# Refining a nanobody against PhoU

The starting design is a 117-residue nanobody that sits against a mostly helical surface of the phosphate signaling complex protein PhoU from an unclassified Salinisphaera. All structures and outcomes described here come from computation, and none has been measured in the laboratory.

Target sequence: MAQNHTFKGFDEALDSLRADIRGMGEKALVAVDAAVAALAAHDRAGAEAVIAGDRDIDLMQFGVDDALLHALTEHAAVAGDLREILVAGRMAADLERIGDHAGSIAKRVLLLRGPLEPASLFQIRRLYDRARELLTGVMAAYVRRDSEAARELWASDAALDGLYRQLFESLMDDRHAGGHDATVATHLMFVAKSVERIGDHATNIAEEIVFLTTGERVTDPRPKQDLVGHRR

Starting nanobody: EVQLVESGGGLVQPGGSLRLSCAASGGTSSSNQMGWFRQAPGKEREFVAAIDLSDGYTAYADSVKGRFTISADNSKNTAYLQMNSLKPEDTAVYYCAKFKNLFSKDWGQGTLVTVSS

Structure prediction before any mutation:
């Protein structure tokens, strides 16, 4: 049988869970920012720090997992509370993946022999700016419980996908022509994909915020056939 | 084949302003990215700013953020660099570039900017 003290303890568990998700979001954003800064400066020490810091995000996810289990075992939740617990678990997984992709970008810094050309950095920065806008936007929407902001952020995924496709095509054209270092183009493709995946995970978080706040799922756009192998 | 014509360089006092222009002509209409680079005596050519003409996205070198603004007039296929709060270390030959791909660019002939009292 549930008690009034148990209800208050459950509210405190939800508040702690929300704080943990915010903390993970802040760490993930710092990692993404640091990874791209290391790429832009060809900063190997900065890249190593990003890679080492990935463990902190993993540990935070374990803490969220423990908090979820604790919340579920203390009290039978009403539908809104259950949605929040479910969403928190999914958001933690997406934020951990964002941290992983930041680490992947940083690993490419260690593999590059020298700084990237300015045109290449310009295109990576375009992708990064869009992914960063999505990530910062969804974290703000989560804090505010703002379903309208979340829907707008979810709908804006097409812009990032389009930028990624354009960059991928440019990289394929350069490799086909044989006019530049194919190794550098390969690293750029991996960096671009990692940034695109960060945006994908931020878009997943936007979907979860809509579910959290309204109880309904957004309609997923149909994948597009693409002859050059871009995102579906 | 793209041709790039820069203008607007000159001598200016520290704290002053200049506006550089770069008109692009020829080449394919699919080339959407223009930028400014600079080369000080004895130094390597460095990135200053870039803009994508299709949507107006801009990027800046850290050394010029907040002082320089890149803009474009798509109807004239022209990029501009508004340079404010100029410092002696901004002295350089400024080159316009139009990106052909991620690893190559077409260059203008350059315009000299001298910041001196």
């Amino acid at each position: 049988m549930a008690q009034n003290h148990t209800f208050k303890g459950f509210d405190e568990a939800l508040d702690s869970l929300r704080a943990d998700i915010r903390g993970m979001g802040e760490k993930a954003l710092v990692a993404v920012d640091a990874a791209v800064a290391a790429l832009a400066a060809h900063d190997r020490a900065g890249a190593e720090a990003v890679i080492a810091g990935d463990r902190d995000i993993d540990l935070m996810q374990f803490g969220v997992d423990d908090a979820l289990l604790h919340a579920l075992t203390e009290h039978a939740a009403v539908a809104g509370d259950l949605r929040e617990i479910l969403v928190a678990g999914r958001m933690a997984a997406d934020l951990e993946r964002i941290g992983d992709h930041a680490g992947s970008i940083a690993k490419r810094v260690l593999l590059l022999r020298g700084p990237l050309e300015p045109a290449s950095l310009f295109q990576i920065r375009r992708l990064y700016d869009r992914a960063r806008e999505l990530l910062t936007g969804v974290m703000a929407a989560y804090v505010r419980r703002d379903s309208e902001a979340a829907r707008e952020l979810w709908a804006s995924d097409a812009a990032l996908d389009g930028l990624y496709r354009q960059l991928f095509e440019s990289l394929m054209d350069d490799r086909h022509a044989g006019g530049h270092d194919a190794t550098v183009a390969t690293h750029l493709m991996f960096v671009a994909k990692s940034v695109e995946r960060i945006g994908d995970h931020a878009t997943n978080i936007a979907e979860e915020i809509v579910f959290l706040t309204t109880g309904e799922r957004v309609t997923d756009p149909r994948p597009k056939q693409d002859l050059v192998g871009h995102r579906r | 084949e793209v041709q790039l014509v820069e203008s607007g360089g000159g001598l200016v006092q520290p704290g002053g302003s200049l506006r550089l222009s770069c008109a692009a002509s020829g080449g394919t209409s699919s080339s959407n990215q223009m930028g400014w680079f600079r080369q000080a005596p004895g130094k390597e050519r460095e990135f200053v700013a870039a803009i994508d003409l299709s949507d107006g996205y801009t990027a800046y070198a850290d050394s010029v953020k907040g002082r320089f603004t890149i803009s474009a007039d798509n109807s004239k296929n022209t990029a501009y660099l508004q340079m404010n709060s100029l410092k002696p270390e901004d002295t350089a030959v400024y080159y316009c570039a139009k990106f052909k791909n991620l690893f190559s660019k077409d260059w203008g002939q350059g315009t000299l900017v001298t910041v001196s009292s």

Residues are numbered sequentially along each chain, without an antibody numbering scheme. The binder's Gln33, Ala50, Asp52, Tyr57, Ala59 and Phe99 gather around target Phe122, while Asp52 and Asp55 form salt bridges with target Arg126. From CDR3, Leu102 and Phe103 reach a patch that includes target Leu167, Leu171, Asp174 and Leu188, and Lys105 pairs with target Glu117. This design is the first running best.

## Step 1: Gln33Tyr

With Gln33Tyr in CDR1, the modelled interaction gets much weaker. The glutamine lies against target Phe122 and hydrogen-bonds to target Gln123, whereas the tyrosine variant cannot be placed reliably. The ring may be too bulky for this spot.

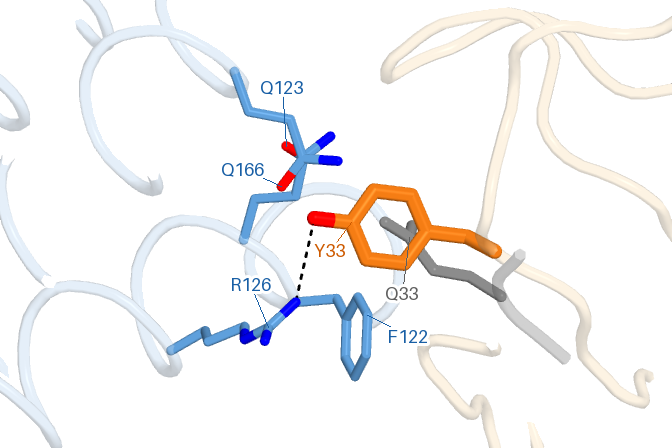
Gln33Tyr, with the old side chain in gray, the new one in orange, and target Phe122, Gln123, Arg126 and Gln166 in blue. Throughout, dashed lines are the polar contacts of just the one model drawn; some don't hold up in repeat predictions, and the text doesn't count them.

## Step 2: Phe103Lys

Phe103Lys in CDR3 decreases predicted affinity. Phenylalanine rests against target Asp174, Val184, Ala185 and Leu188, but lysine only grazes target Ala119, Asp174, Gly178 and Gly179. Binder Asp52 also loses contact with target Phe122, and binder Lys105 loses its salt bridge. A charged side chain probably suits this largely nonpolar patch poorly.

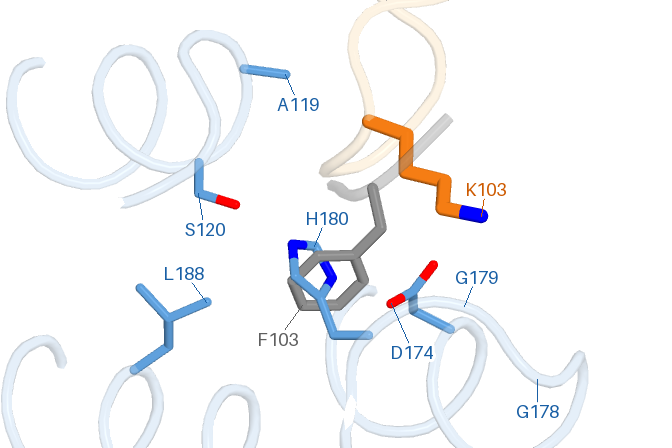
Phe103Lys, with target residues including Asp174, Gly178, Gly179 and Leu188.

## Step 3: Phe99Leu

Computed binding goes down with Phe99Leu in CDR3. The original ring touches target Ala119 and Phe122, and no dependable binding mode emerges with leucine. Since leucine is also nonpolar, the ring's size or flat shape may matter.

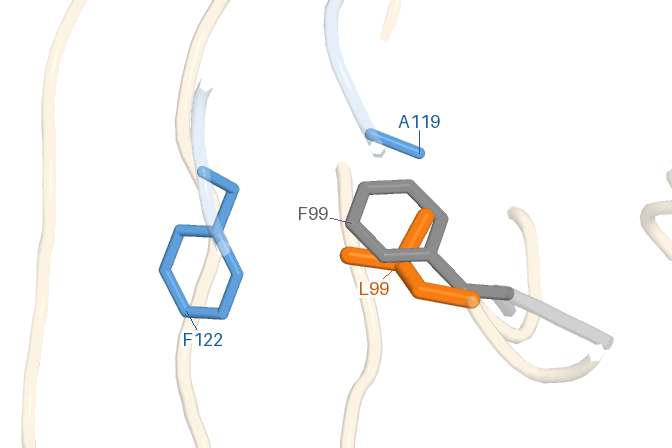
Phe99Leu beside target Ala119 and Phe122.

## Step 4: Leu102Tyr

Leu102Tyr in CDR3 underperforms in silico by a wide margin. Leucine nestles among target Gln123, Leu167, Ser170 and Leu171, and its backbone hydrogen-bonds to target Ser120 and Asp174. The variant's placement is uncertain, but a long ring with a polar tip plausibly overfills this space.

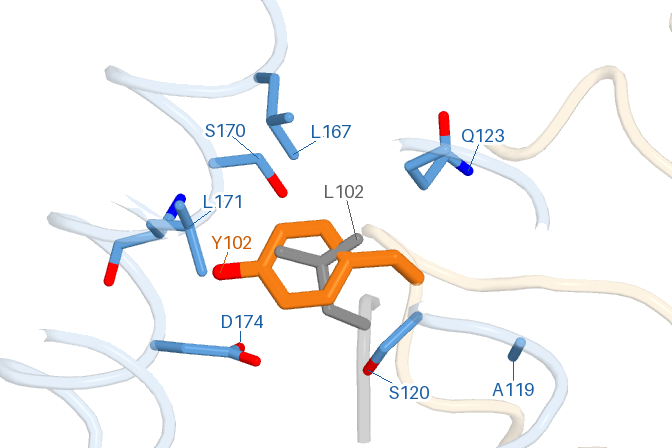
Leu102Tyr among target residues including Gln123, Leu167, Ser170 and Leu171.

## Step 5: Phe99Trp

Predicted affinity decreases with Phe99Trp. Tryptophan keeps an aromatic group at the position facing target Ala119 and Phe122, yet yields no well-defined complex. With both a smaller and a larger replacement faring worse, the site appears to prefer phenylalanine's dimensions.

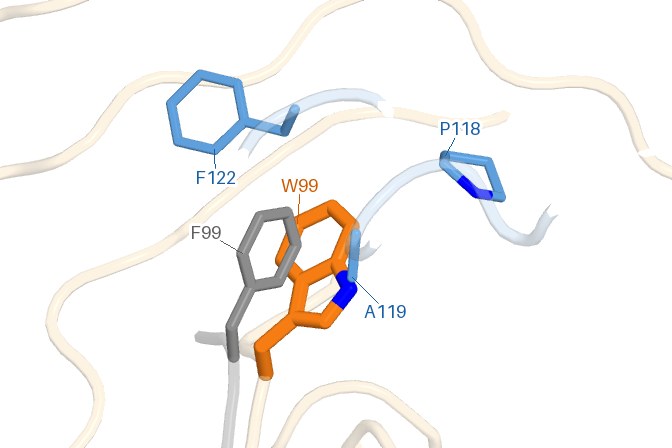
Phe99Trp near target Pro118, Ala119 and Phe122.

## Step 6: Ser104Thr

Ser104Thr in CDR3 makes the modelled interaction much weaker. The serine has no consistent target contact in this design, and the variant has no reliable placement, so the contacts do not explain the loss. The starting design remains the running best.

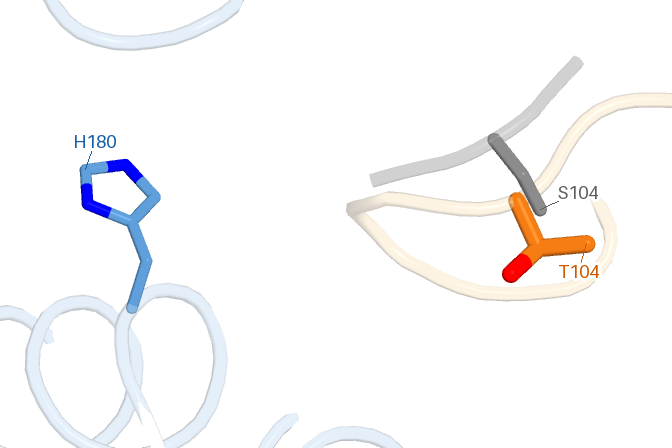
Ser104Thr, shown with target His180.

## Step 7: Tyr57Ser

With Tyr57Ser in CDR2, computed binding goes up sharply. Tyrosine lies against target Phe122, Arg126 and Asp129 and hydrogen-bonds to the last of these. Serine keeps only the Phe122 contact.

The interface also rearranges. Binder Phe37 moves from target Pro118 to Glu117, its framework neighbor Phe47 also meets Glu117, and binder Ala59 reaches Pro118. Hydrogen bonds from binder Gln33 to target Gln123 and from the binder's Leu102 backbone to target Ser120 disappear. Removing the large ring may let the nanobody settle into a better overall fit, which would outweigh these local losses. Tyr57Ser is carried forward.

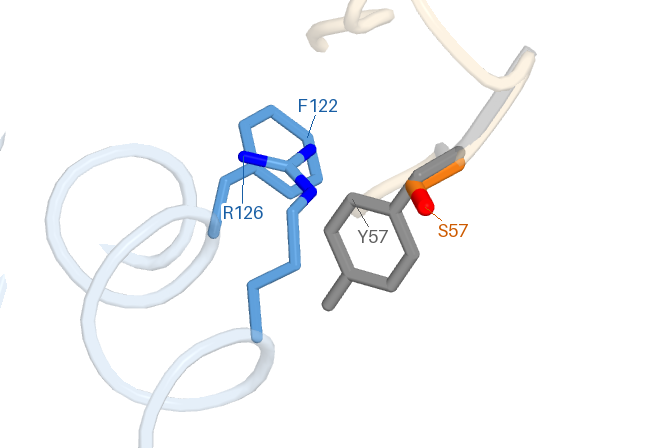
Tyr57Ser near target Phe122 and Arg126, with the old binder laid onto the new pose.

## Step 8: Ser104Ala

Adding Ser104Ala greatly decreases predicted affinity. In the new running best, the serine hydrogen-bonds to target Asp174 through both backbone and side chain. Alanine lacks the hydroxyl, and the variant finds no convincing fit, suggesting that this group now helps anchor CDR3.

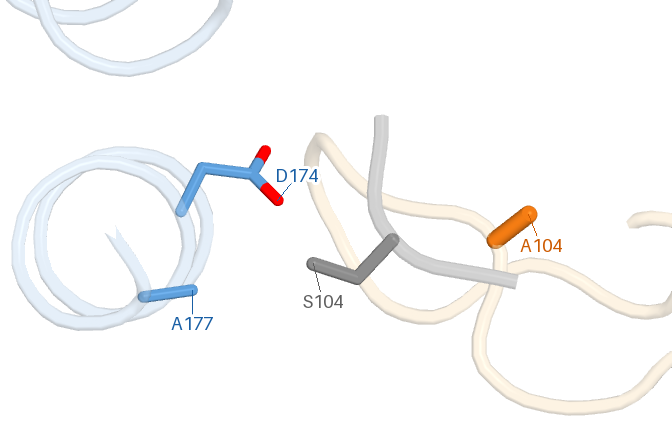
Ser104Ala near target Asp174 and Ala177, with the variant laid onto the earlier design's pose.

## Step 9: Leu102Ile

Leu102Ile outperforms the running best in silico. Isoleucine preserves leucine's contacts with target Ser120, Leu167 and Leu171 and the backbone hydrogen bond to target Asp174, while adding contacts with target Gln123 and Ser170. The two side chains are equal in size, so branching closer to the backbone probably matches the surface better. The running best now carries Tyr57Ser + Leu102Ile.

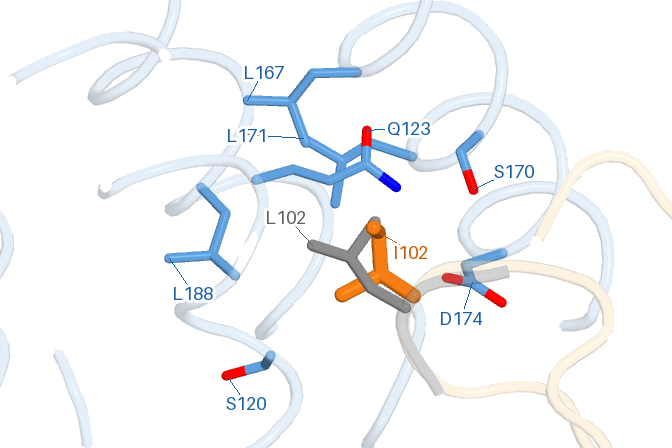
Leu102Ile among target residues including Ser120, Gln123, Leu167, Ser170 and Leu171.

## Step 10: Ala50Met

Computed binding goes down steeply with Ala50Met in CDR2. Alanine's methyl group already touches target Phe122, and the methionine variant cannot be positioned with confidence. There is probably too little room for a longer side chain.

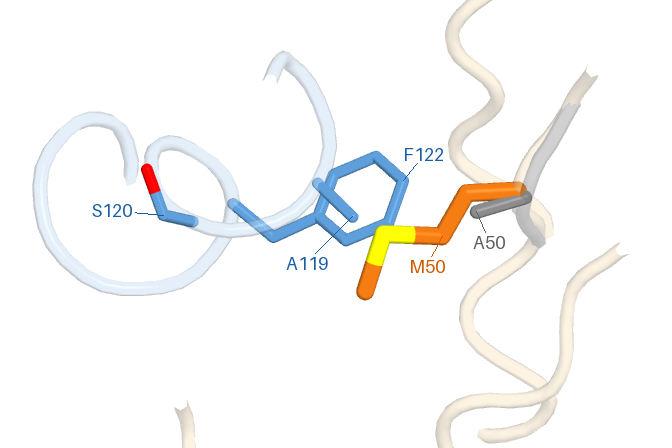
Ala50Met near target Ala119, Ser120 and Phe122, with the variant laid onto the earlier design's pose.

## Step 11: Asp52Asn

Asp52Asn in CDR2 leaves the modelled interaction far weaker. Asparagine still touches target Phe122 but cannot form aspartate's salt bridge with target Arg126. Because the shapes are so similar, the lost charge or the amide's different hydrogen bonding may be responsible, although this mutation cannot separate the two.

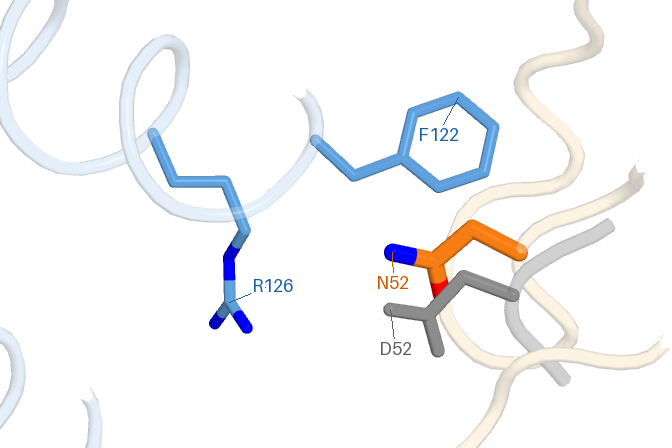
Asp52Asn beside target Phe122 and Arg126.

## Step 12: Phe103Leu

Predicted affinity is about unchanged by Phe103Leu. Leucine gives up the ring's contacts with target Ser120 and Leu188 but keeps those with target Asp174, Asp181, Val184 and Ala185, along with the backbone hydrogen bond to Asp174. Taken with the lysine result, this suggests that nonpolar character matters more here than aromaticity. The running best keeps phenylalanine.

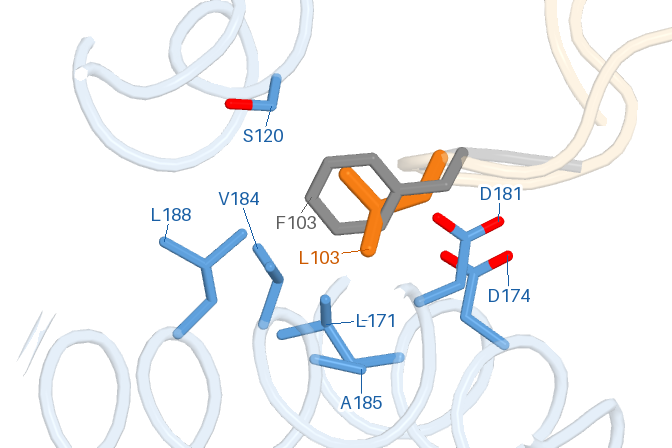
Phe103Leu, with target residues including Asp174, Asp181, Val184, Ala185 and Leu188.

## Step 13: Phe99Leu

Phe99Leu, now made on the double mutant, underperforms heavily in silico. The phenylalanine's only steady partner at this stage is target Ala119, yet the variant again lacks a trustworthy placement. That contact hardly accounts for so large an effect, and the ring may also support the shape of CDR3.

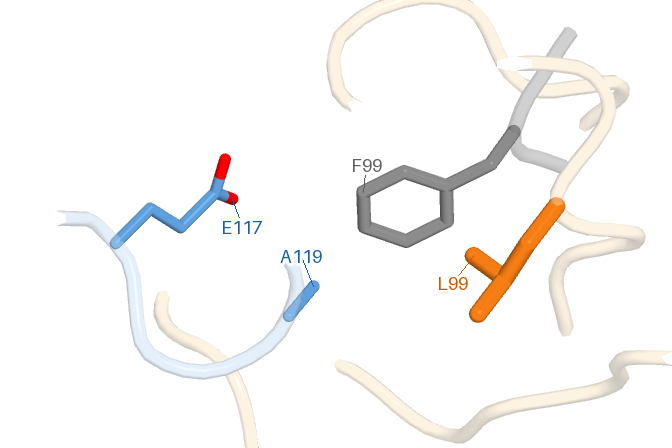
Phe99Leu near target Glu117 and Ala119.

## Step 14: Asp55Thr

With Asp55Thr in CDR2, computed binding stays about level. Threonine rests against target Arg126 in place of the salt bridge, and binder Asp52 loses its own bridge to that arginine. Meanwhile, binder Asn101 gains a hydrogen bond to target Ser170, which may compensate. Since both bridges can go at little cost, a missing bridge alone is unlikely to explain Asp52Asn. The running best retains Asp55.

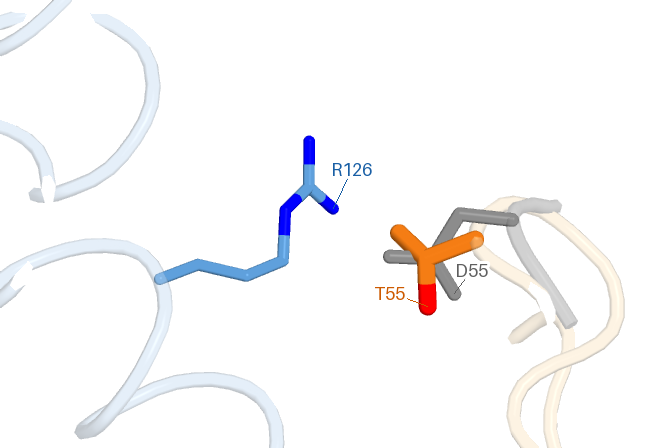
Asp55Thr beside target Arg126.

## Step 15: Ser104Thr

On the current running best, Ser104Thr leaves the modelled interaction about as strong as before. Threonine preserves serine's backbone and side-chain hydrogen bonds to target Asp174, and binder Asn101 gains one to target Ser170. The contrast with alanine supports a role for the hydroxyl, while the contrast with step 6 shows that a mutation's effect can depend on the rest of the design. Serine stays.

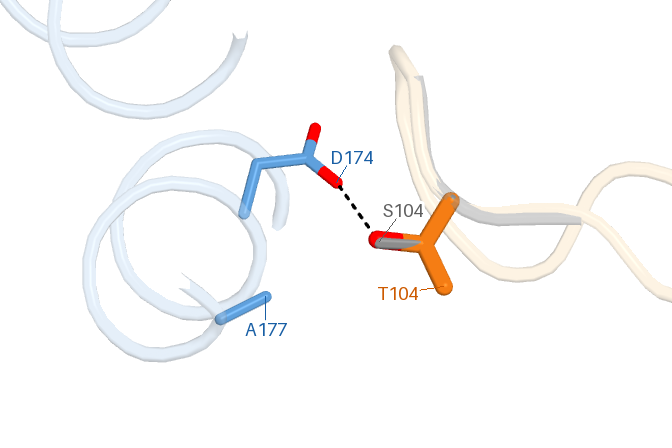
Ser104Thr near target Asp174 and Ala177.

## Step 16: Gln33Tyr

Predicted affinity decreases sharply when Gln33Tyr is made on the double mutant. Here the glutamine touches target Phe122 without bonding to target Gln123, and the variant once more gives no reliable complex. Tyrosine is costly whether or not that hydrogen bond is there to lose, which makes crowding the likelier cause.

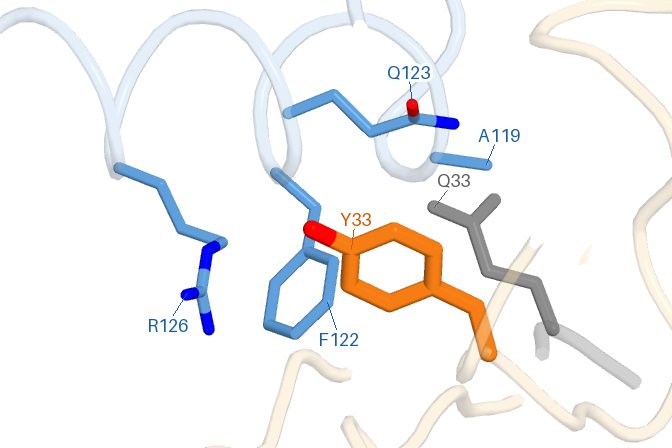
Gln33Tyr with target Ala119, Phe122, Gln123 and Arg126.

## The final design and what the target favors

The best design overall is Tyr57Ser + Leu102Ile. It far outperforms the starting nanobody in silico, and its interface is predicted with confidence.

Final sequence: EVQLVESGGGLVQPGGSLRLSCAASGGTSSSNQMGWFRQAPGKEREFVAAIDLSDGSTAYADSVKGRFTISADNSKNTAYLQMNSLKPEDTAVYYCAKFKNIFSKDWGQGTLVTVSS

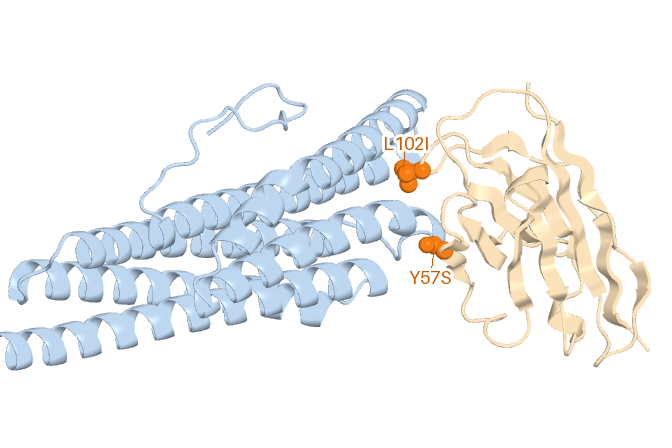
The final complex, with the target in pale blue, the binder in pale orange, and the side chains changed by Tyr57Ser + Leu102Ile as orange spheres.

Around target Phe122, the predictions favor a close fit of modest side chains: Gln33, Ala50, Asp52, Ser57 and Ala59 on the binder. Bulky residues at 33, 50 and 57 are disfavored. Facing target Arg126, binder position 52 prefers aspartate to asparagine, whereas 55 accepts threonine. The neighboring target stretch from Glu117 to Ala119 meets binder Phe37, Phe47, Phe99 and Lys105. Of these, only Phe99 is varied, and it is preferred over both leucine and tryptophan.

At the patch around target Leu171 and Asp174, the predictions favor a branched aliphatic residue at binder position 102, with isoleucine ahead of leucine, and a nonpolar residue such as phenylalanine or leucine at 103. Position 104 does best with a hydroxyl that can reach target Asp174, and serine is the safer choice because threonine is tolerated only in the later design. The substitutions to avoid in this loop segment are tyrosine at 102, lysine at 103 and alanine at 104.